# Fitting an antibody Fv to an acyl carrier protein

This site on a Bacillota acyl carrier protein posed a mixed chemical problem: exposed aliphatic side chains lay among carboxylates and arginines. A binder had to cover the greasy surface without leaving buried charges unpaired.

Target sequence: MSKVSETVFKCHTKLMKERGIERESCAELEVRRANGIDSLGIVNLILDIEEELNIDMDEYLPSIRKCKTIGEIVNIIENACA

Starting Fv: VH: QVQLVESGGGVVQPGRSLRLSCAASGFTISDYAMHWVRQTTGKGLEWVAIILDDGDSKYYADSVKGRLTISRDNSKNTLYLQMNSLRVEDTALYYCARQYEDDDSWFVAFLIWGQGTMVTVSS VL: DIQMTQSPSTLSASVGDRVTITCRASQSKKVRLAWYQQKPGKAPNLLIYKADKRQSGVPSRFSGSGSGTEFTLTISSLQPDDFATYYCQQFKSTITFGQGTRVEIK

Co-folded model of the target and the binder:
Amino acid sequence: MSKVSETVFKCHTKLMKERGIERESCAELEVRRANGIDSLGIVNLILDIEEELNIDMDEYLPSIRKCKTIGEIVNIIENACA
Amino acid sequence: QVQLVESGGGVVQPGRSLRLSCAASGFTISDYAMHWVRQTTGKGLEWVAIILDDGDSKYYADSVKGRLTISRDNSKNTLYLQMNSLRVEDTALYYCARQYEDDDSWFVAFLIWGQGTMVTVSS
Amino acid sequence: DIQMTQSPSTLSASVGDRVTITCRASQSKKVRLAWYQQKPGKAPNLLIYKADKRQSGVPSRFSGSGSGTEFTLTISSLQPDDFATYYCQQFKSTITFGQGTRVEIK
């Protein structure tokens, strides 16, 4: 598991916990309200990831907006870090 | 022309209720996250509440949780703030604001504001 | 919650002065930061978003900078129209504003 994957899953698990969802993140989870992600939640998730990885994701946010799963977000961020 | 117009403010006693309205024109309210922000001379600007474009997700400042409720009526293109159990510290000018949308990034800021409606809570 | 503290609370300046207003975060977290100008009787007007990006129509004398815990708004040469109150606003989990900085004529 890459450093990016570990970070994304950690940040998403934290977001879900803050919203009362007791679940561990994984690549198959969908980007939806039931998994703690709404239009504010996604902003918080990205901010946490940028902080942990010390990166700027601004040019990739349009692509992340279209992702349907956490795994798709991981892929975009892995490509941004390459 | 994009516009927000608030109404429903007034003078009320503590413990009473008011409902504020915010009529939107020039855009469809359900396409945007919408906010209430209030302002006093003592505390300046204070964010109050948001309703997201999904119409189900609502978030509140800790100071108003359980007392104020944000809602919208898409058929009337109108945002509401139901204010119950009002306190003196709720005295403020209440603005509605549309969240700034930027396809290049998710950003939470306010480009479009109404003129505000004044709520005074005093005995 | 991240609290934002502005300094100074009030600033007296003359036309032509370089003015700097500081907004400091209570926590060292990545935030989205905006700056607003407000004149009496009017709603706030967005000047700067994402810490350093000027909103369309905002004069080039306004600039924003900073990251982490400290952010600044600079007016390079103060004009008569710039006497107003300025607020910073952050987003991380919640939305909070600084208490404001009133820029007055000296």
């Amino acid at each position: 598991m890459s450093k990016v994957s570990e970070t994304v899953f950690k940040c998403h698990t934290k977001l879900m916990k803050e919203r009362g969802i007791e679940r561990e993140s994984c690549a198959e989870l969908e980007v939806r309200r039931a998994n703690g992600i709404d239009s504010l939640g996604i902003v918080n998730l990205i901010l946490d990831i940028e902080e942990e990885l010390n990166i700027d994701m601004d040019e990739y946010l349009p692509s992340i907006r279209k992702c349907k799963t956490i795994g798709e977000i991981v892929n975009i961020i892995e490509n941004a870090c390459a | 022309q994009v516009q927000l117009v608030e109404s429903g403010g007034g003078v009320v006693q503590p413990g009473r209720s008011l409902r504020l309205s915010c009529a939107a024109s020039g855009f469809t309210i359900s396409d945007y996250a919408m906010h209430w922000v209030r302002q006093t001379t003592g505390k300046g600007l204070e964010w109050v509440a948001i309703i997201l474009d999904d119409g189900d997700s609502k978030y509140y400042a800790d100071s108003v949780k359980g007392r104020l409720t944000i809602s919208r009526d898409n058929s009337k293109n109108t945002l509401y703030l139901q204010m119950n159990s009002l306190r003196v510290e709720d005295t403020a000018l209440y603005y509605c604001a549309r969240q700034y949308e930027d396809d290049d990034s998710w950003f939470v800021a306010f480009l479009i504001w109404g003129q505000g409606t004044m709520v005074t809570v005093s005995s | 919650d991240i609290q934002m503290t502005q300094s100074p609370s009030t600033l007296s300046a003359s036309v032509g002065d370089r003015v700097t207003i500081t907004c400091r975060a209570s926590q060292s977290k990545k935030v989205r930061l905006a700056w607003y100008q407000q004149k009496p009787g009017k709603a706030p007007n967005l000047l700067i978003y994402k810490a350093d990006k000027r909103q369309s129509g905002v004069p080039s004398r306004f600039s924003g900078s900073g990251s982490g815990t400290e952010f600044t708004l600079t007016i390079s040469s103060l004009q008569p129209d710039d006497f107003a109150t300025y607020y910073c606003q952050q987003f991380k989990s919640t939305i909070t504003f600084g208490q404001g900085t009133r820029v007055e004529i000296k």

All structures and effects here were model predictions, untested by experiment. HC and LC mark the binder's heavy and light chains, and unprefixed residues belong to the target. Numbering is sequential along each chain. Each trial modified the best design so far, called the parent, and its substitutions were kept only where stated.

## CDR-H3 and CDR-L1

Trial 1 made HC D104Y, replacing a CDR-H3 aspartate that grazed D58, L61 and P62. In predicted binding, the variant was superior to the parent, and it was kept. The tyrosine rested against P62, probably offering a better surface for proline while removing a negative charge near D58.

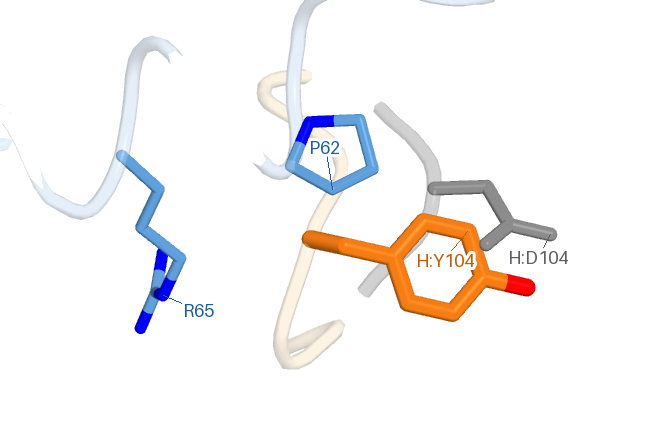
HC D104Y beside P62 and R65, with the old side chain gray, the new one orange and target residues blue. The close-ups each come from a single predicted structure, whose polar contacts are dashed; the text counts only contacts that most of the models share.

Trial 2 paired LC S28T and LC V31T, where the original residues brushed E51 and L47, respectively. When the pair was modeled, the complex was destabilized. LC T28 still brushed E51, but LC T31 and neighboring LC K30 both lost L47, suggesting a loosened loop.

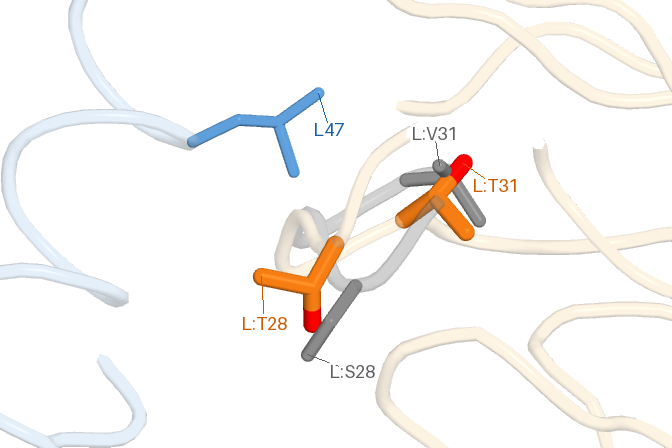
LC S28T and LC V31T, shown with L47.

Trial 3 tested HC D102S at an aspartate that just reached R65. Taken alone, this variant was expected to bind about as tightly as the parent. Serine made the same marginal contact, so the charge apparently contributed little.

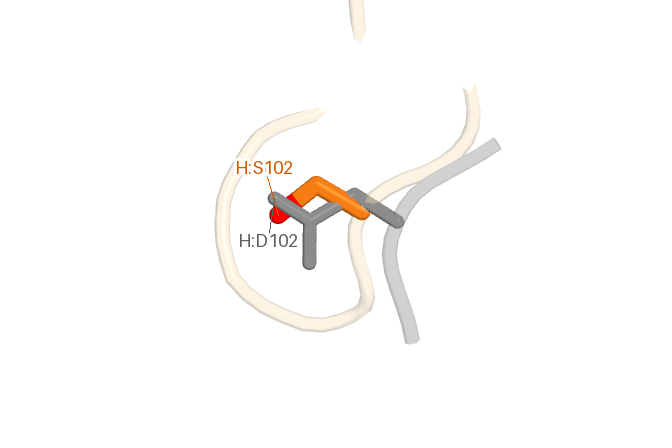
HC D102S, with no target residue near enough to draw.

Trial 4 combined HC S105T and HC W106L. The serine had skimmed L61, while the tryptophan lay against S39, I42, V43, I46 and R65. Placed in the parent, the pair seemed favorable to predicted binding and was carried forward. Threonine still skimmed L61, and leucine contacted I42, L61 and R65. A smaller hydrophobe may have fitted between the helices more easily, although neither substitution was isolated.

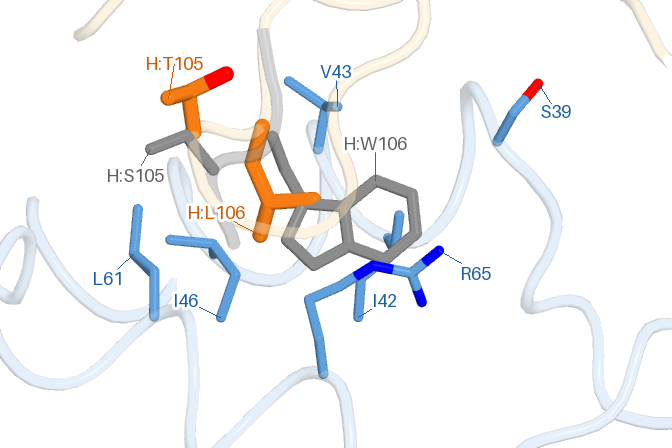
HC W106L and HC S105T among S39, I42, V43, I46, L61 and R65.

## CDR-H2 and the charged borders

Trial 5 introduced HC Y59N and LC K30R. The tyrosine had packed and hydrogen-bonded with R19; the lysine had covered L47, salt-bridged E50 and made a backbone hydrogen bond with E51. Computed binding went down sharply. Asparagine made no stable contact, probably being too short, while arginine hydrogen-bonded to the backbone of E50 and I55 without the salt bridge. Either loss could have mattered.

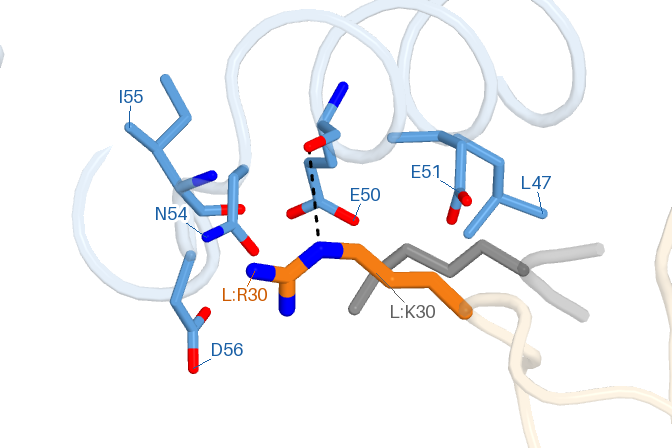
LC K30R near L47, E50, E51 and I55.

Trial 6 made HC D56I, at a position without lasting target contact. It was neutral for predicted binding. Isoleucine also stayed clear of the target, which likely explained the tolerance, though HC D102 gained a backbone hydrogen bond with R65.

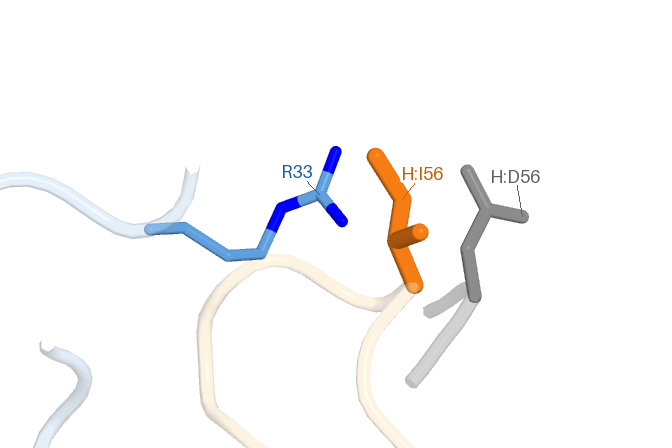
HC D56I, shown with R33.

Trial 7 combined HC I29F, HC D53E, LC K53T and LC S93G. HC I29 had no steady partner, HC D53 salt-bridged R33, LC K53 salt-bridged D58, and LC S93 made a backbone hydrogen bond with N44. As a binder, the variant was predicted to be far inferior to the parent. The phenylalanine found no partner and glycine preserved the N44 bond, but both salt bridges vanished, as did one between LC K50 and D58. Weaker charge pairing was a plausible cause, even though LC R32 picked up D58.

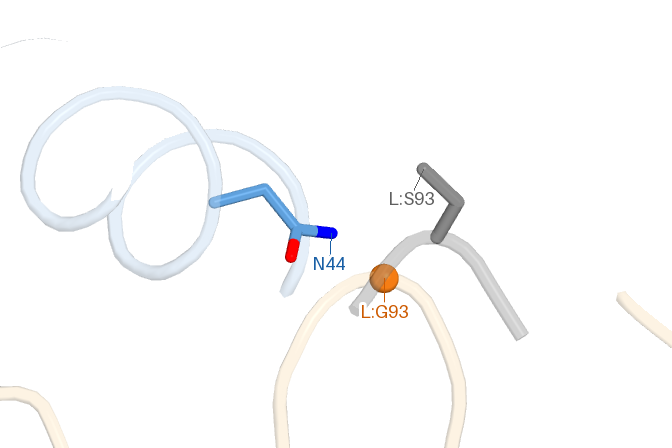
LC S93G beside N44.

## The hydrophobic center

Trial 8 paired the reversion HC T105S with LC R32I. The threonine had grazed L61, and the arginine had both covered L47 and salt-bridged E50. Modeling gave a less stable complex. Serine made only glancing contacts, and isoleucine retained L47 but could not pair with E50, the likelier source of the penalty.

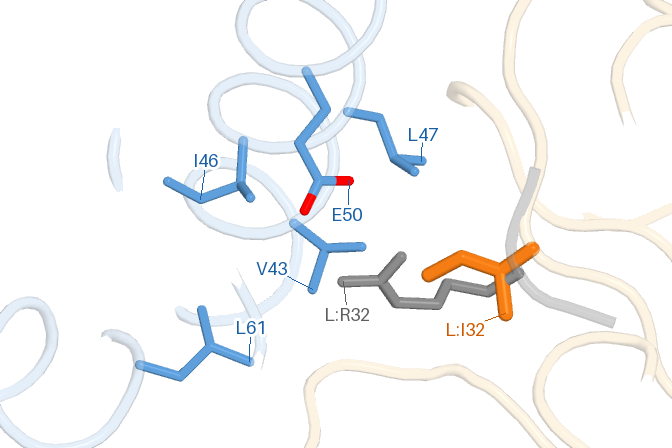
LC R32I with V43, I46, L47, E50 and L61.

Trial 9 made HC D53L, HC Y104F, HC L106V and LC S28N. In that order, the old residues had paired with R33, rested on P62, contacted I42, L61 and R65, and brushed E51. By prediction, this variant may well have bound less tightly than the parent. Phenylalanine and asparagine preserved their contacts, but the R33 salt bridge disappeared and valine traded R65 for V43. The lost charge or shorter reach might have been responsible.

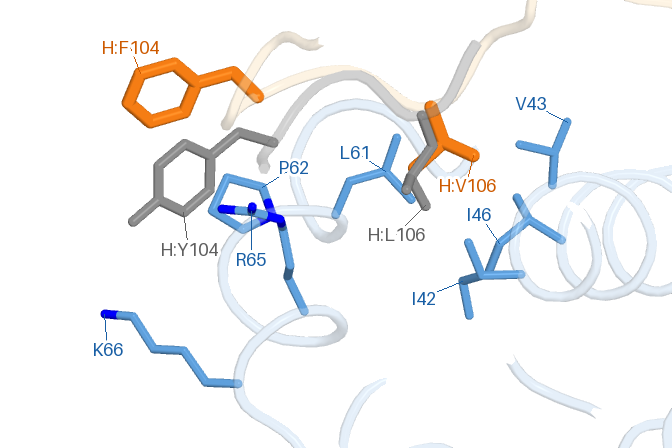
HC L106V and HC Y104F near I42, V43, L61, P62 and R65.

Trial 10 combined HC D53T, HC L106K, LC K50R and LC S93G, whose predecessors engaged R33, the patch around I42 and L61, D58, and N44, respectively. In the model, the set appeared strongly unfavorable to binding. Both LC contacts survived, but threonine lost R33 and lysine touched only R65. Putting a charge where leucine had covered nonpolar surface was probably costly, though it was not tested separately.

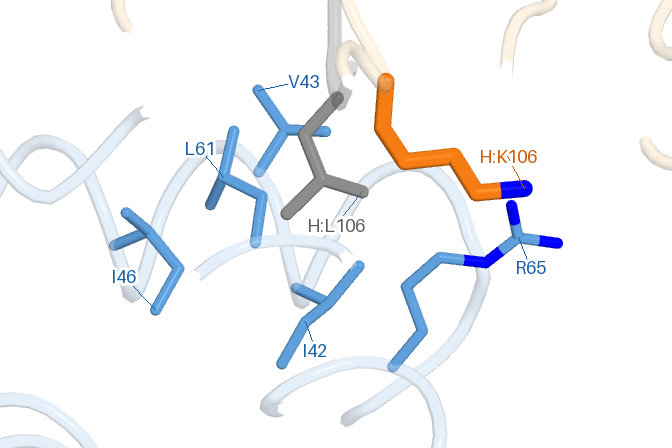
HC L106K with I42, V43, I46, L61 and R65.

## Around L47 and S39

Trial 11 tested LC K92R at a CDR-L3 lysine that lay across L47 and salt-bridged D48 and E51. Predicted binding stayed put. Arginine reproduced those contacts, suggesting that either long cation suited this spot.

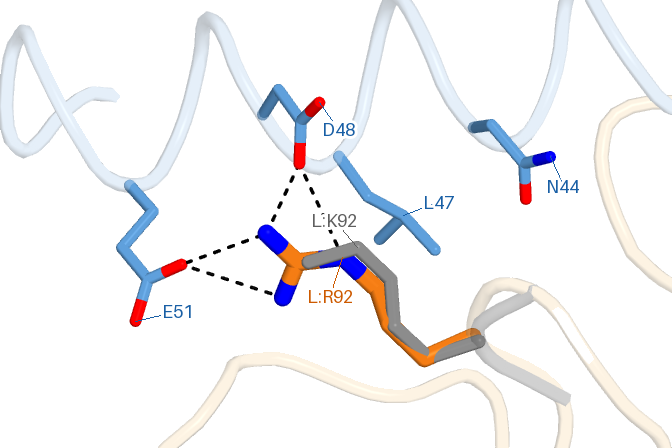
LC K92R beside N44, L47, D48 and E51.

Trial 12 made LC V31A, at a valine only lightly touching L47. It was strongly unfavorable for computed binding. Alanine had no steady contact, LC K30 lost its E50 salt bridge, and HC L106 and HC V108 left I42 and L40, respectively. As the threonine-containing variant had also fared worse, valine may have supported the shape of CDR-L1.

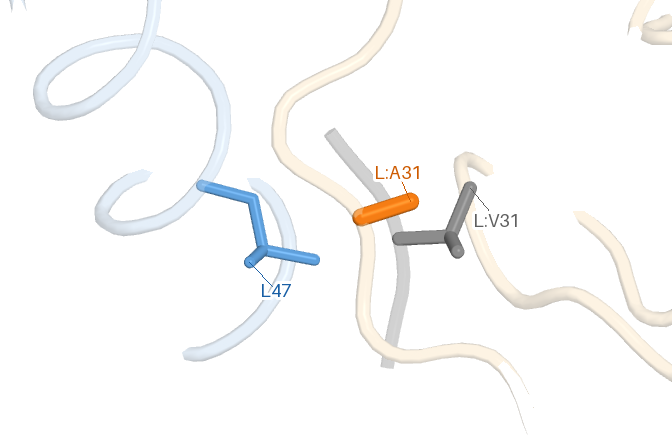
LC V31A next to L47.

Trial 13 paired HC L52V and LC K29Y. The leucine had leaned on D38, and the lysine had grazed E51. For target binding, the pair presumably left the modeled Fv far inferior to the parent. Tyrosine settled against E51, but valine only skimmed S39 and L40. HC D54 lost its R33 salt bridge while CDR-H2 gained hydrogen bonds to S39, hinting at an unhelpful loop shift.

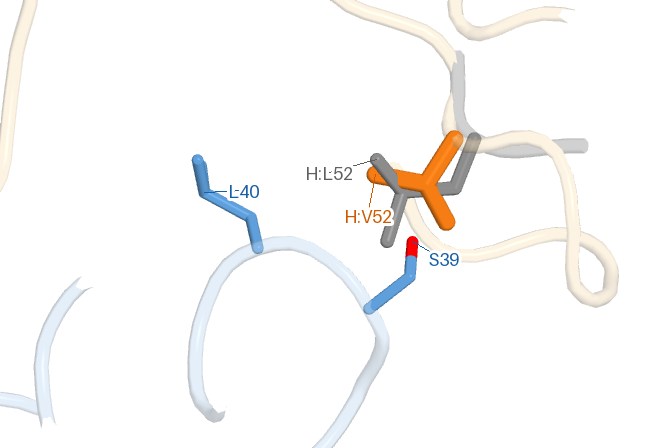
HC L52V near S39 and L40, with the old binder overlaid on the new pose.

Trial 14 isolated HC D53E, lengthening the aspartate that paired with R33. When it was modeled, complex stability was essentially unaffected. Glutamate merely brushed R33 and S39, so this salt bridge looked dispensable, at least with the acid retained. That pointed toward the other substitutions in trial 7.

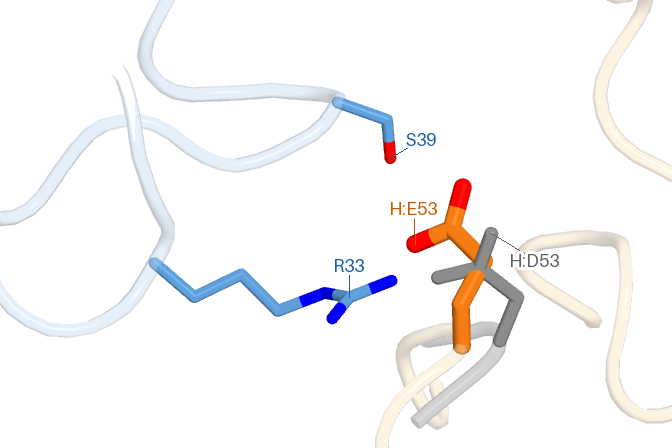
HC D53E beside R33 and S39.

## Both chains along the helical face

Trial 15 combined HC V108W, LC K30S, LC R32M and LC F91V. The valine had touched L40, both cations had engaged L47 and E50, and the phenylalanine had covered L40, V43 and N44. This variant was expected to bind much less tightly than the parent. Tryptophan reached S39, L40 and V43, and methionine reached V43 and L47, while the two smaller replacements made only faint contact. The added bulk apparently could not replace the E50 salt bridges and the phenyl ring.

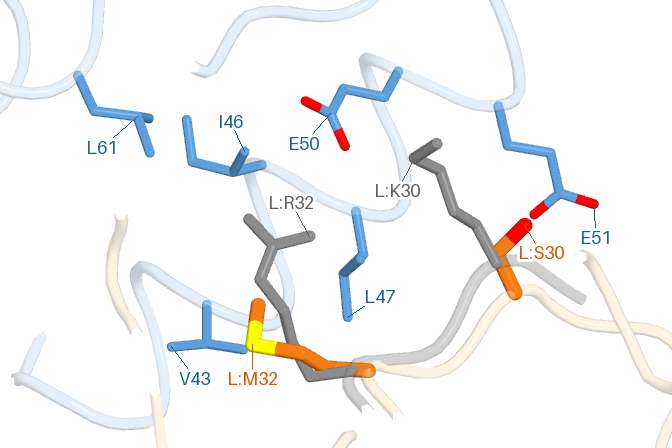
LC K30S and LC R32M near V43, L47, E50 and E51.

Trial 16 made HC Y104L, HC T105L, LC R32K and LC F91M. The tyrosine had rested on P62, threonine had grazed L61, arginine had engaged L47 and E50, and phenylalanine had spanned L40, V43 and N44. Together they seemed highly unfavorable to predicted binding. The leucines contacted L61 and R65, and lysine paired with E50 and D58, but methionine held only V43. HC I50 and HC V108 also left L40, so poorer nonpolar packing was a reasonable explanation.

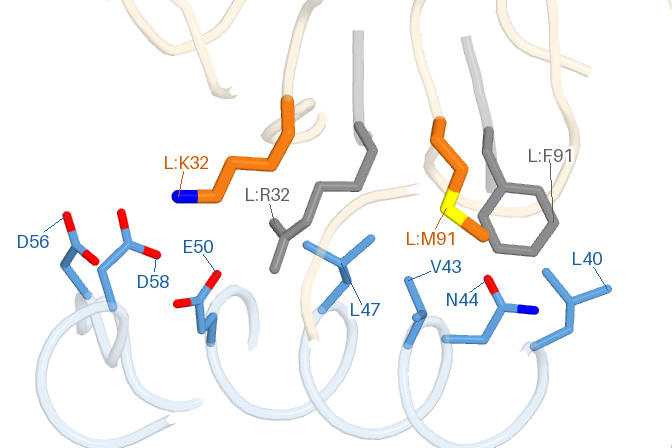
LC R32K and LC F91M with L40, V43, N44, L47, E50 and D58.

Trial 17 tested LC K53Y, at the CDR-L2 lysine that salt-bridged D58. Computed binding fell steeply. Tyrosine found no steady partner, and HC V108 lost L40. Consistent with trial 7, positive charge here probably helped position the Fv.

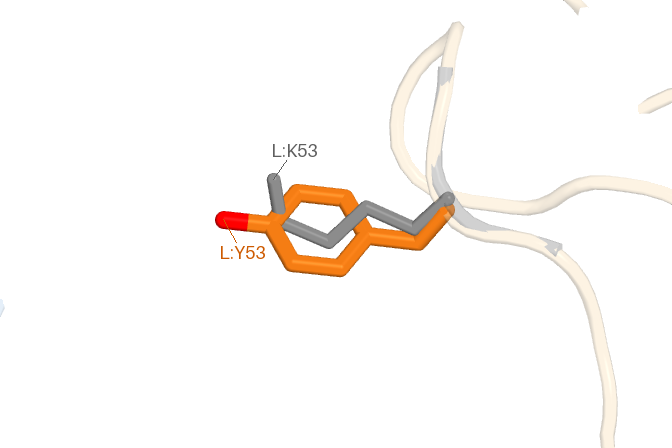
LC K53Y, with the old binder overlaid on the new pose and no target residue near enough to draw.

Trial 18 combined HC D53E, HC D103E, LC K92R and LC S93G. The aspartates had paired with R33 and grazed R65, respectively; the lysine had engaged L47, D48 and E51, and the serine N44. The set was favorable for predicted binding and was kept. The LC contacts persisted and HC E53 gave up R33, while HC D102, HC E103 and HC T105 gained backbone hydrogen bonds with R65 and HC L106 added I46. A better-seated CDR-H3 may have explained the gain. HC D53E and LC K92R had each been neutral alone, but the other two were never isolated.

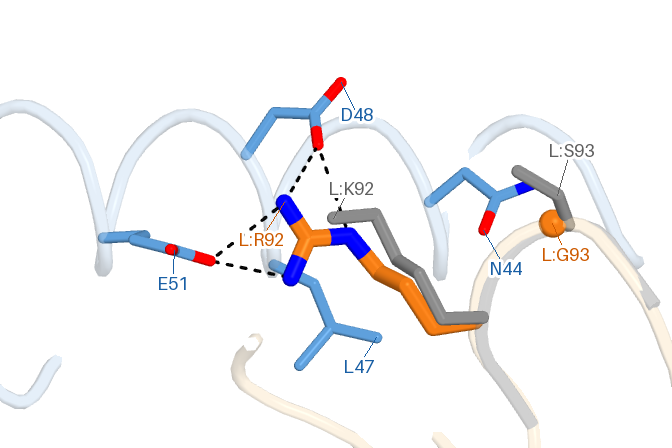
LC K92R and LC S93G beside N44, L47, D48 and E51.

## The whole interface

The best design came from trial 18 and carried HC D53E, HC D103E, HC D104Y, HC S105T, HC W106L, LC K92R and LC S93G. It was predicted to bind far better than the start, with a confidently modeled interface.

Final Fv: VH: QVQLVESGGGVVQPGRSLRLSCAASGFTISDYAMHWVRQTTGKGLEWVAIILEDGDSKYYADSVKGRLTISRDNSKNTLYLQMNSLRVEDTALYYCARQYEDEYTLFVAFLIWGQGTMVTVSS VL: DIQMTQSPSTLSASVGDRVTITCRASQSKKVRLAWYQQKPGKAPNLLIYKADKRQSGVPSRFSGSGSGTEFTLTISSLQPDDFATYYCQQFRGTITFGQGTRVEIK

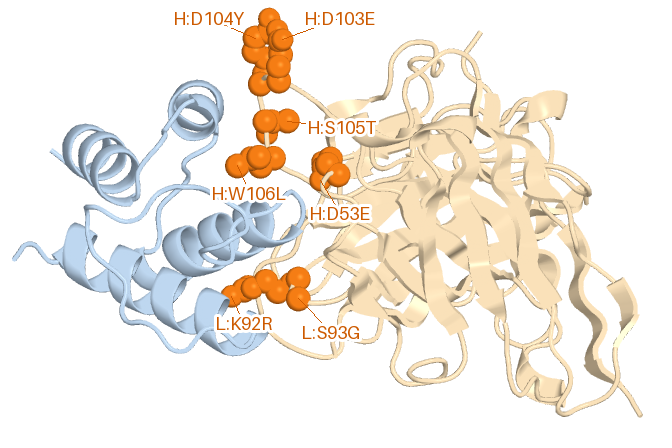
The final complex, with the target pale blue, the binder pale orange and side chains changed from the start as orange spheres.

The predictions favored a nonpolar center: leucine at HC 106 against I42, I46 and L61, tyrosine at HC 104 on P62, and LC F91 with HC V108 over L40 and V43. Around it, they favored long cations facing the acids: LC K30 and LC R32 at E50, lysine or arginine at LC 92 for D48 and E51, and LC K50 and LC K53 toward D58. The target's arginines were met by HC Y59 at R19, HC D54 at R33 and CDR-H3 backbone hydrogen bonds at R65.

The clearest things to avoid were shrinking LC V31 and replacing the LC K53 cation. Less directly, combined substitutions argued against a charge at HC 106, shorter side chains at HC 52 or HC 59, and giving up the E50 salt bridges or the LC F91 ring.